Designing a minibinder against a Kocuria YokE-like PH domain protein

The target is a YokE-like PH domain-containing protein from Kocuria, possibly just one domain of it: MREDLTAACRPLGVIQRVVLREQLRRAEVLLDPAETVQVLAPGWWRGRRTLVVVTTSRLLLVRRELGCSTRDQVTYPLRGIGTLRVQACPPEGVRFRVSVGLDLEEFSVTRHVGLVEHALRGARS

The starting binder is a 64-residue helical design: MSLEEKVRFYLSKALDAADMKEFKKELEKVKKMKIVLKKNDDSKIKEFKKETIALMEELEKIAA

The predicted pose of the binder on its target:
């Protein structure tokens, strides 16, 4: 596993790392050599347990695979993010709504919320 | 709160546990939700039910 991905996993608890191990392996395959992982966060996307990854260039949403890879992950260039809305949604966590071109994406984050928000707001639109 | 939202809430509490002791404590609540979820025959939640039960069973193995 890439050193930047390994380092970003450390703040995840042992239980989260085991549960998200498939998503972590898939994220590693999706990552380009030229980008660096800034934050990993656990959450929910389209009703399923999801790994949220923000790199220096992209937002990745990787949920548990059910045999269809194209519906179980999406990637968005950070430079294409137009708007970002963050709303606390107790008890589920914090809901993120992002626009990328004509796409509207919604996911929630249960840990590392501030790091995710900071990484996304720091991206160029 | 919907059944799906309630299930996600309890799963998140277990998954965010700081140590194995807290994890096992929260997992008992997840086990109760598994029973409720298995008894629900609503076709609209069929995929949620299948994936979520698989996740719950994975958590039980971690605690074993």
């Amino acid at each position: 596993m890439r050193e930047d991905l390994t380092a970003a996993c450390r703040p995840l608890g042992v239980i989260q790392r085991v549960v998200l191990r498939e998503q972590l392996r898939r994220a590693e395959v999706l990552l380009d050599p030229a980008e660096t992982v800034q934050v990993l966060a656990p959450g929910w996307w389209r009703g399923r347990r999801t790994l949220v990854v923000v790199t220096t260039s992209r937002l990745l949403l990787v949920r548990r695979e059910l045999g269809c890879s194209t519906r179980d992950q999406v990637t968005y260039p950070l430079r294409g993010i137009g708007t970002l809305r963050v709303q606390a949604c107790p008890p589920e966590g914090v809901r993120f709504r992002v626009s990328v071109g004509l796409d509207l994406e919604e996911f929630s984050v249960t840990r590392h919320v501030g790091l995710v928000e900071h990484a996304l707001r720091g991206a160029r639109s | 709160m919907s059944l799906e939202e309630k299930v996600r809430f309890y799963l998140s509490k277990a998954l965010d546990a700081a140590d194995m002791k807290e994890f096992k404590k929260e997992l008992e609540k997840v086990k109760k939700m598994k029973i409720v979820l298995k008894k629900n025959d609503d076709s609209k939640i069929k995929e949620f039910k299948k994936e979520t039960i698989a996740l719950m069973e994975e958590l039980e193995k971690i605690a074993a």

The target's site includes a helical stretch from Ile15 to Glu22, the strand residues Trp44, Arg48, Arg49 and Glu92, and loops bearing Arg64, Leu66, Pro91 and Arg111. Binder helix 1 lies against the target's Trp44, Pro91 and Gln16, while helix 3 faces its Arg48, Arg64 and Arg21. All structures and binding effects here are computed, and only experiments could confirm them. Each candidate is made from the running best and compared with it.

1. F48L leaves predicted affinity about the same. The binder's Phe48, on helix 3, only grazes target Gly47, and leucine makes no lasting contact, so there seems to be little to lose here. The starting design remains the running best.

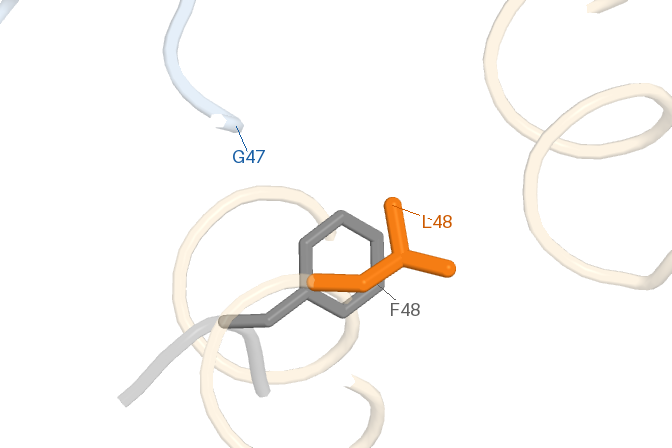
F48L beside target Gly47, with the old side chain in gray, the new one in orange and target residues in blue. In every panel, a dashed line is a polar contact in that particular model; the text follows the consensus of the predictions, so the two can differ.

2. E5Q is predicted to bind about as tightly as before. The binder's Glu5, on helix 1, sits near the similarly charged target Glu92, and neutral glutamine rests against that residue instead. Any repulsion it relieves is apparently minor, and the edit is not kept.

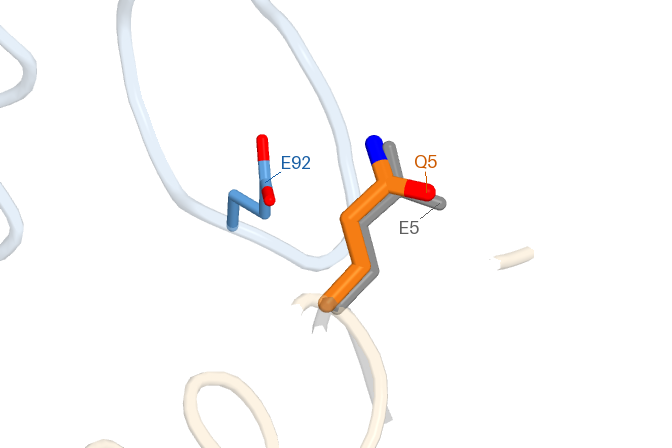
E5Q with target Glu92.

3. With L15Y, predicted affinity falls. The binder's Leu15, on helix 1, packs against target Val19 and Arg49, and its backbone hydrogen-bonds to target Gln16. Tyrosine keeps the packing but loses the hydrogen bond, perhaps because the larger ring holds the helix away. Leucine stays.

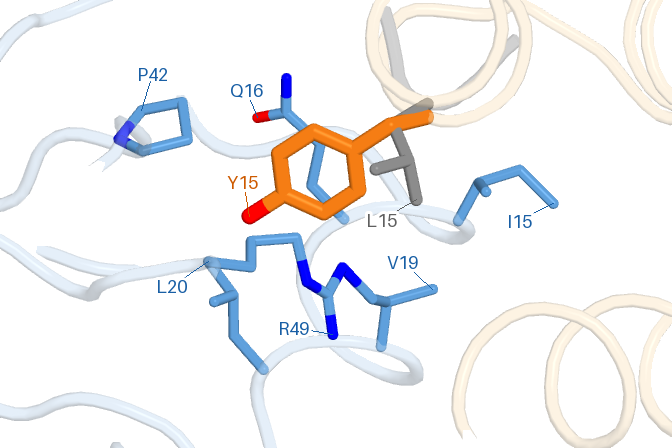
L15Y among target residues including Gln16, Val19 and Arg49.

4. E47W makes no real difference to predicted binding. The binder's Glu47, on helix 3, forms a salt bridge with target Arg48, whereas tryptophan finds no stable partner. That bridge appears dispensable, and the running best is unchanged.

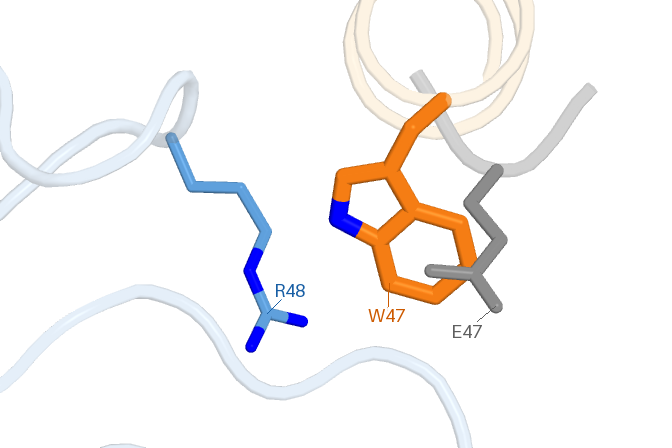
E47W with target Arg48.

5. S12N is predicted to bind more tightly. The binder's Ser12, on helix 1, hydrogen-bonds to target Trp44. Asparagine preserves that bond and also reaches the target backbone at Pro91 and Glu92. Its longer side chain has an amide that can both donate and accept hydrogen bonds, which probably lets it bridge these parts of the site. This becomes the running best.

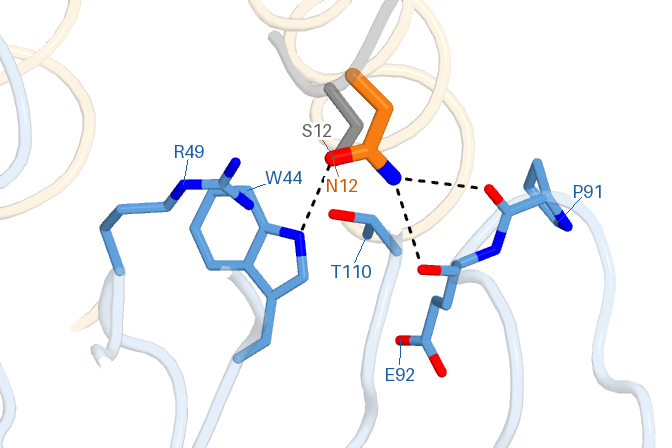
S12N with target Trp44, Arg49, Pro91, Glu92 and Thr110.

6. After F9L, predicted affinity holds steady. Phenylalanine and leucine at this helix 1 position both lie against target Pro91, suggesting that the contact does not need an aromatic ring. Phe9 stays in the binder.

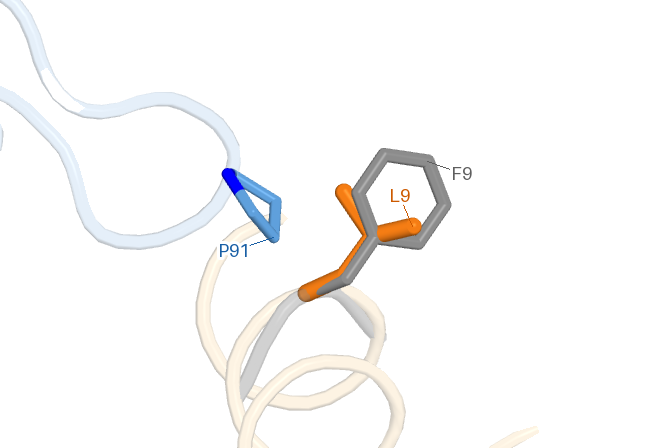
F9L with target Pro91.

7. Predicted affinity rises with K50E. The binder's Lys50, on helix 3, has no persistent target contact, and glutamate only brushes target Leu66. Meanwhile, binder Glu58 loses its salt bridge to target Arg64. These contacts do not explain the gain, though replacing a positive charge with a negative one may suit such an arginine-rich surface. The edit carries forward.

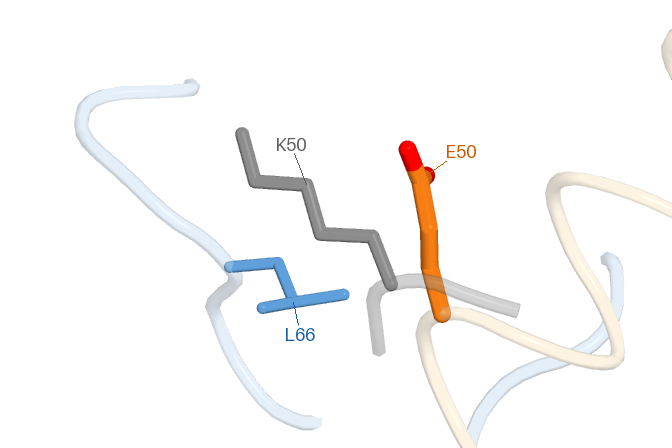
K50E with target Leu66.

8. F9Y, L15A and E47D together are predicted to bind much more weakly. Binder Tyr9 still meets target Pro91, and Asp47, like Glu47 in the running best, has no settled partner. Ala15 gives up leucine's packing and backbone hydrogen bond, only skimming target Ile15, Gln16 and Arg49. New polar contacts, including a salt bridge from binder Asp16 to target Arg111, evidently fail to compensate. No single edit can be blamed, and none is kept.

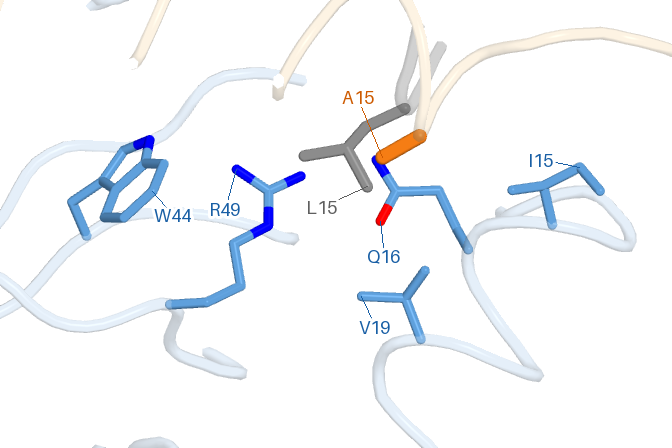
L15A with target Ile15, Gln16, Val19, Trp44 and Arg49.

9. With F9Q, N12F and L15D, predicted affinity falls sharply. The complex cannot be modelled reliably, so the new contacts are unknown. Phenylalanine cannot make the side-chain hydrogen bonds of binder Asn12, while glutamine and aspartate replace hydrophobic residues that faced target Pro91 and Val19. Any of these helix 1 edits could contribute, and all are discarded.

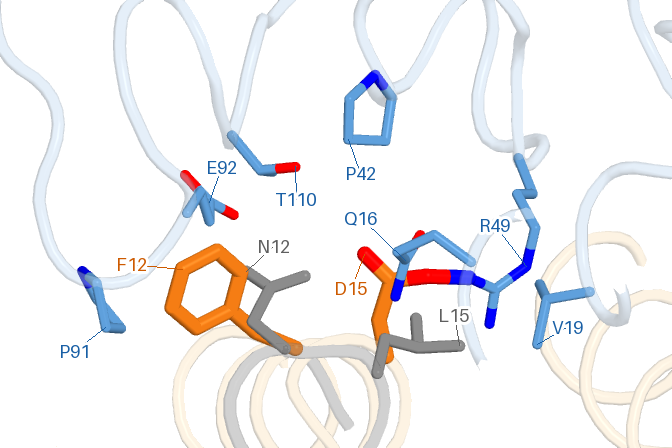
N12F and L15D with target residues including Gln16, Val19, Arg49, Pro91 and Glu92.

10. The combination of R8M, L15A and A54Y is predicted to bind more tightly. On helix 1, Met8 keeps arginine's packing against target Trp44 and adds target Glu92, while Ala15 trades leucine's contacts for packing on target Gln16. On helix 3, Ala54 hardly reached target Arg64 and Leu66, but Tyr54 lies against Arg64 and hydrogen-bonds to target Glu22. Binder Asn12 also gains a hydrogen bond to target Arg49 and contact with Thr110, and binder Asp16 forms a salt bridge with target Arg111.
L15A was also in candidate 8, so the outcome depends on the edits that accompany it. All three join the running best, with the credit unresolved.

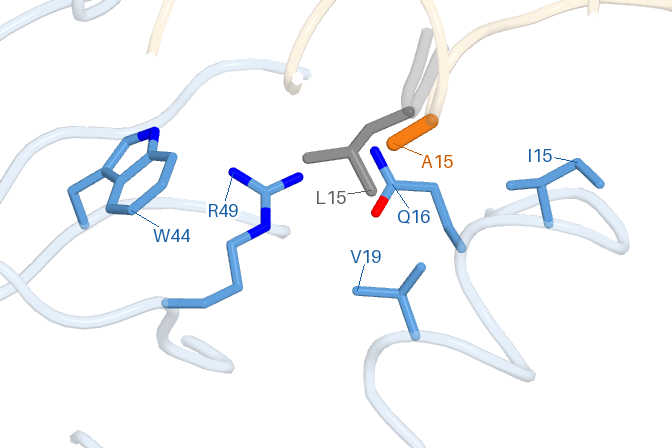
L15A with target Ile15, Gln16, Val19, Trp44 and Arg49.

11. E51A brings a large fall in predicted affinity. The binder's Glu51, on helix 3, forms salt bridges with target Arg48 and Arg64 and hydrogen-bonds to the backbone of target Arg49. Alanine can do none of this with its side chain, and no dependable binding arrangement emerges. The carboxylate looks like a central anchor, and it stays.

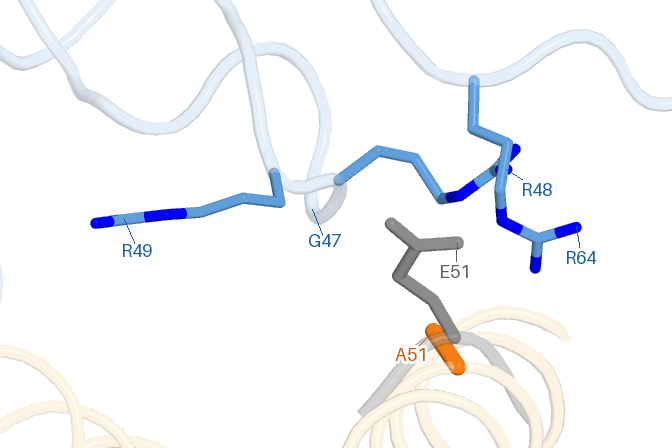
E51A laid onto the earlier design's pose, with target Gly47, Arg48, Arg49 and Arg64.

12. D16Q is predicted to bind far more weakly. The binder's Asp16, on helix 1, hydrogen-bonds to target Gln16 and forms a salt bridge with target Arg111. Glutamine retains only the packing against Arg111, and the hydrogen bonds from binder Asn12 to target Glu92 and from binder Tyr54 to target Glu22 also disappear. The short, charged side chain probably helps seat the whole binder, and aspartate is retained.

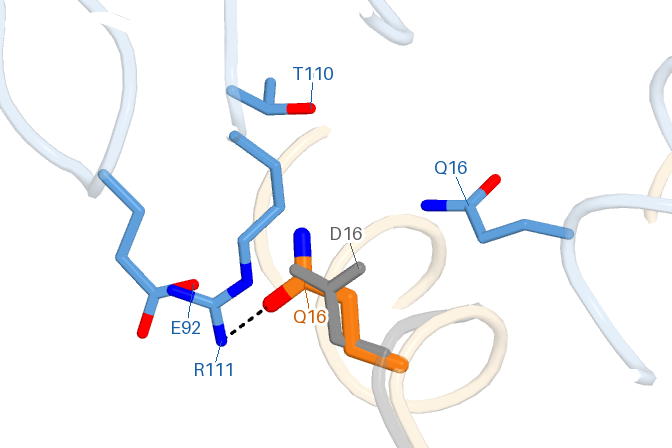
D16Q with target Gln16, Glu92, Thr110 and Arg111.

13. Under M8H, E47V and Y54E, predicted affinity drops steeply. Binder His8 still touches target Trp44 but leaves Glu92. Val47 trades the salt bridge with target Arg48, present again in the running best, for contact with target Leu66. Glu54 pairs with target Arg64 but loses tyrosine's hydrogen bond to target Glu22. Binder Leu11 and Asn12 also let go of Trp44, so a loosened helix 1 may be part of the cost. The set is dropped.

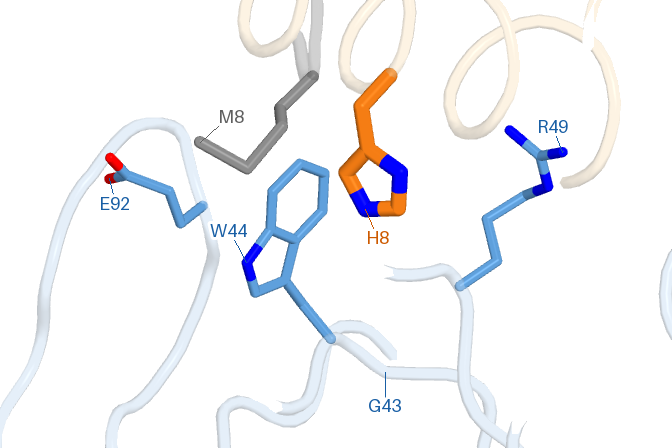
M8H with target Gly43, Trp44, Arg49 and Glu92.

14. E5W, A15E and F23Y give a candidate predicted to bind more weakly. Binder Trp5 stays on target Pro91 and adds a hydrogen bond to the Pro90 backbone, and Tyr23, on helix 2, meets target Ile15 as phenylalanine did. Glu15 swaps alanine's contact with target Gln16 for packing on Ile15 and Val19 and a salt bridge with Arg49. However, binder Asn12 loses its hydrogen bonds to target Arg49 and Glu92, which may outweigh these additions. The running best stands.

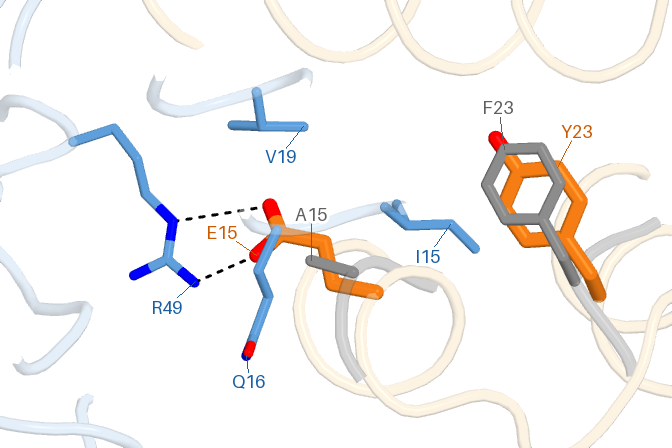
A15E and F23Y with target Ile15, Gln16, Val19 and Arg49.

15. Y54R lowers predicted affinity greatly. Arginine touches target Leu66, but it loses tyrosine's hydrogen bond to target Glu22 and puts a positive charge beside target Arg64. Binder Glu51, Thr52 and Leu55 also lose contacts with target Arg49 or Trp44, consistent with repulsion unsettling helix 3. Tyrosine stays.

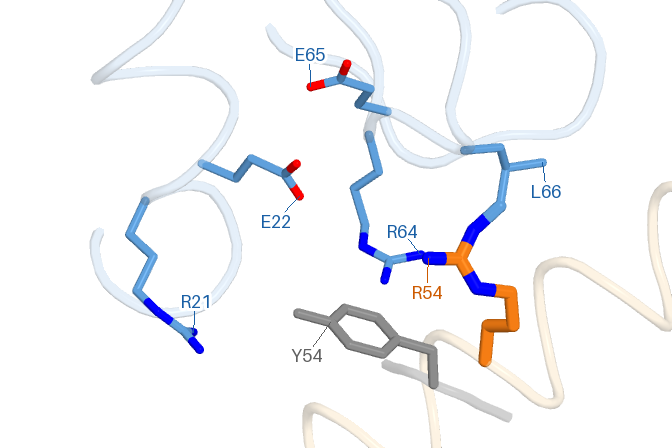
Y54R with target Arg21, Glu22, Arg64, Glu65 and Leu66.

16. F48M is predicted to bind more weakly. In the running best, binder Phe48 now packs against target Gly47, which methionine barely reaches. Binder Glu50 gains a salt bridge to target Arg48, but Asn12, Thr52 and Tyr54 lose contact with target Thr110, Trp44 and Glu22, respectively. Leucine was tolerated in the starting design, so the cost may reflect methionine's flexibility or the changed interface. The edit is set aside.

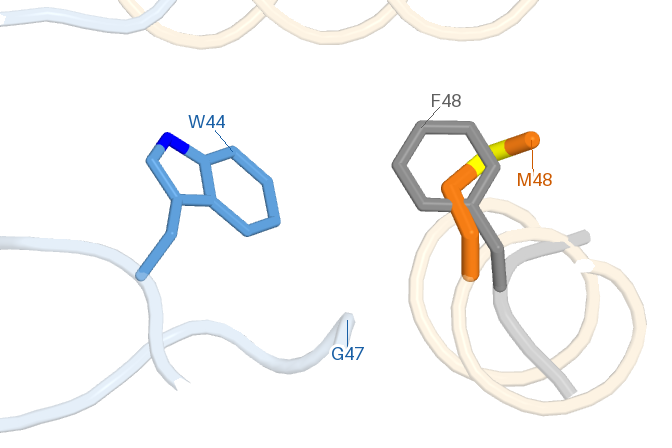
F48M with target Trp44 and Gly47.

17. With D16K, E47L and Y54K, predicted affinity falls a long way. No trustworthy model of the complex results. The binder loses acids that paired with target Arg111 and Arg48, and gains lysines at positions that faced target Arg111 and Arg64. Charge repulsion is a plausible cause, though the edits cannot be separated. None carries forward.

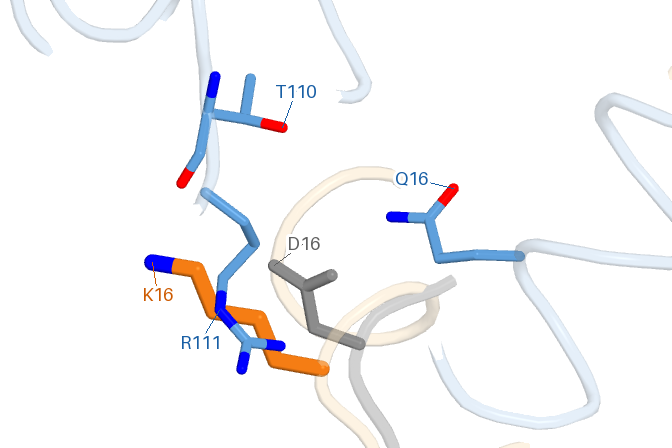
D16K laid onto the earlier design's pose, with target Gln16, Thr110 and Arg111.

18. Y54H leaves predicted affinity essentially level. Histidine still packs against target Arg64, although the hydrogen bond to target Glu22 goes, as does the contact between binder Ala15 and target Gln16. Set beside Y54R, this suggests that a largely neutral ring against Arg64 matters more than the bond to Glu22. The running best keeps tyrosine.

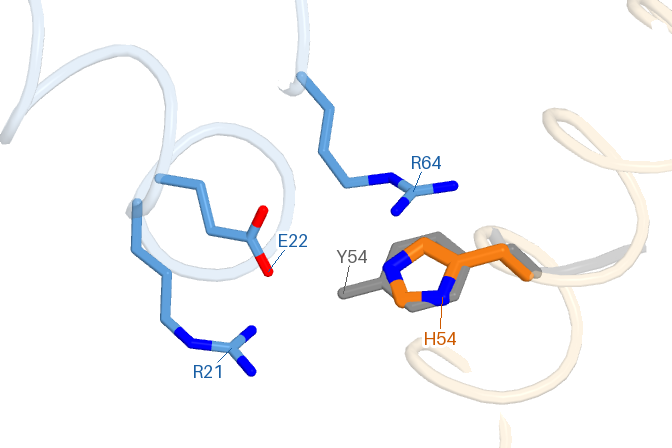
Y54H with target Arg21, Glu22 and Arg64.

19. E51D is predicted to bind more tightly. Aspartate keeps glutamate's salt bridges to target Arg48 and Arg64 and its hydrogen bond to the target Arg49 backbone, while binder Glu47 gains contact with target Leu66. The contacts say little about the gain, but a shorter side chain may hold the same network with less flexibility to give up. This becomes the running best.

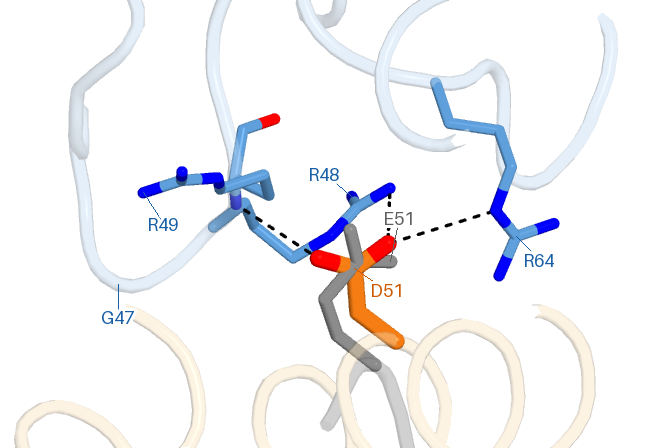
E51D with target Gly47, Arg48, Arg49 and Arg64.

The best design overall carries R8M, S12N, L15A, K50E, E51D and A54Y. Its interface is modelled with confidence, and it is predicted to bind far more tightly than the starting design. Its sequence is: MSLEEKVMFYLNKAADAADMKEFKKELEKVKKMKIVLKKNDDSKIKEFKEDTIYLMEELEKIAA

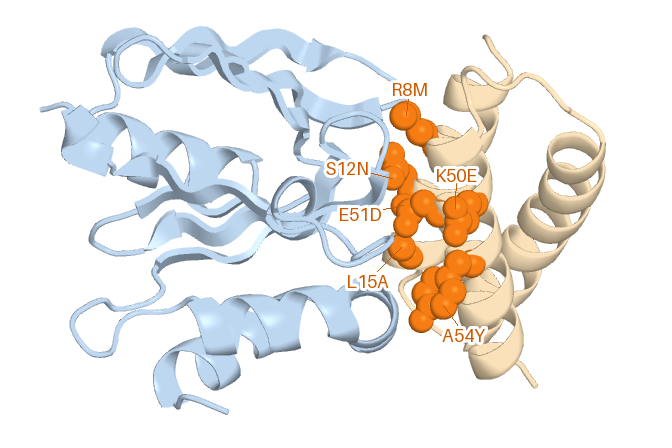
The whole final complex, with the target in pale blue, the binder in pale orange and side chains that differ from the start as orange spheres.

For this target, the predictions favor short polar side chains at key binder positions. Position 51 needs an acid, preferably aspartate, between target Arg48 and Arg64. Position 16 prefers aspartate against target Gln16 and Arg111, and position 12 prefers asparagine, linking target Trp44, Arg49 and the Pro91–Glu92 backbone. At position 54, tyrosine or histidine suits target Arg64, and at position 50 glutamate is favored over lysine.

Around these sit packing contacts: binder Met8 and Leu11 on target Trp44, Phe9 on Pro91, and Phe48, which is safer left unchanged. Met8 and Ala15 are supported only in combination with Tyr54. Positions 5, 9 and 47 each tolerated the single edit tried there. The predictions argue against removing the acids at 16 and 51, placing positive charge beside the target's arginines, putting tyrosine at 15, and adding contacts at the expense of the hydrogen bonds around binder Asn12.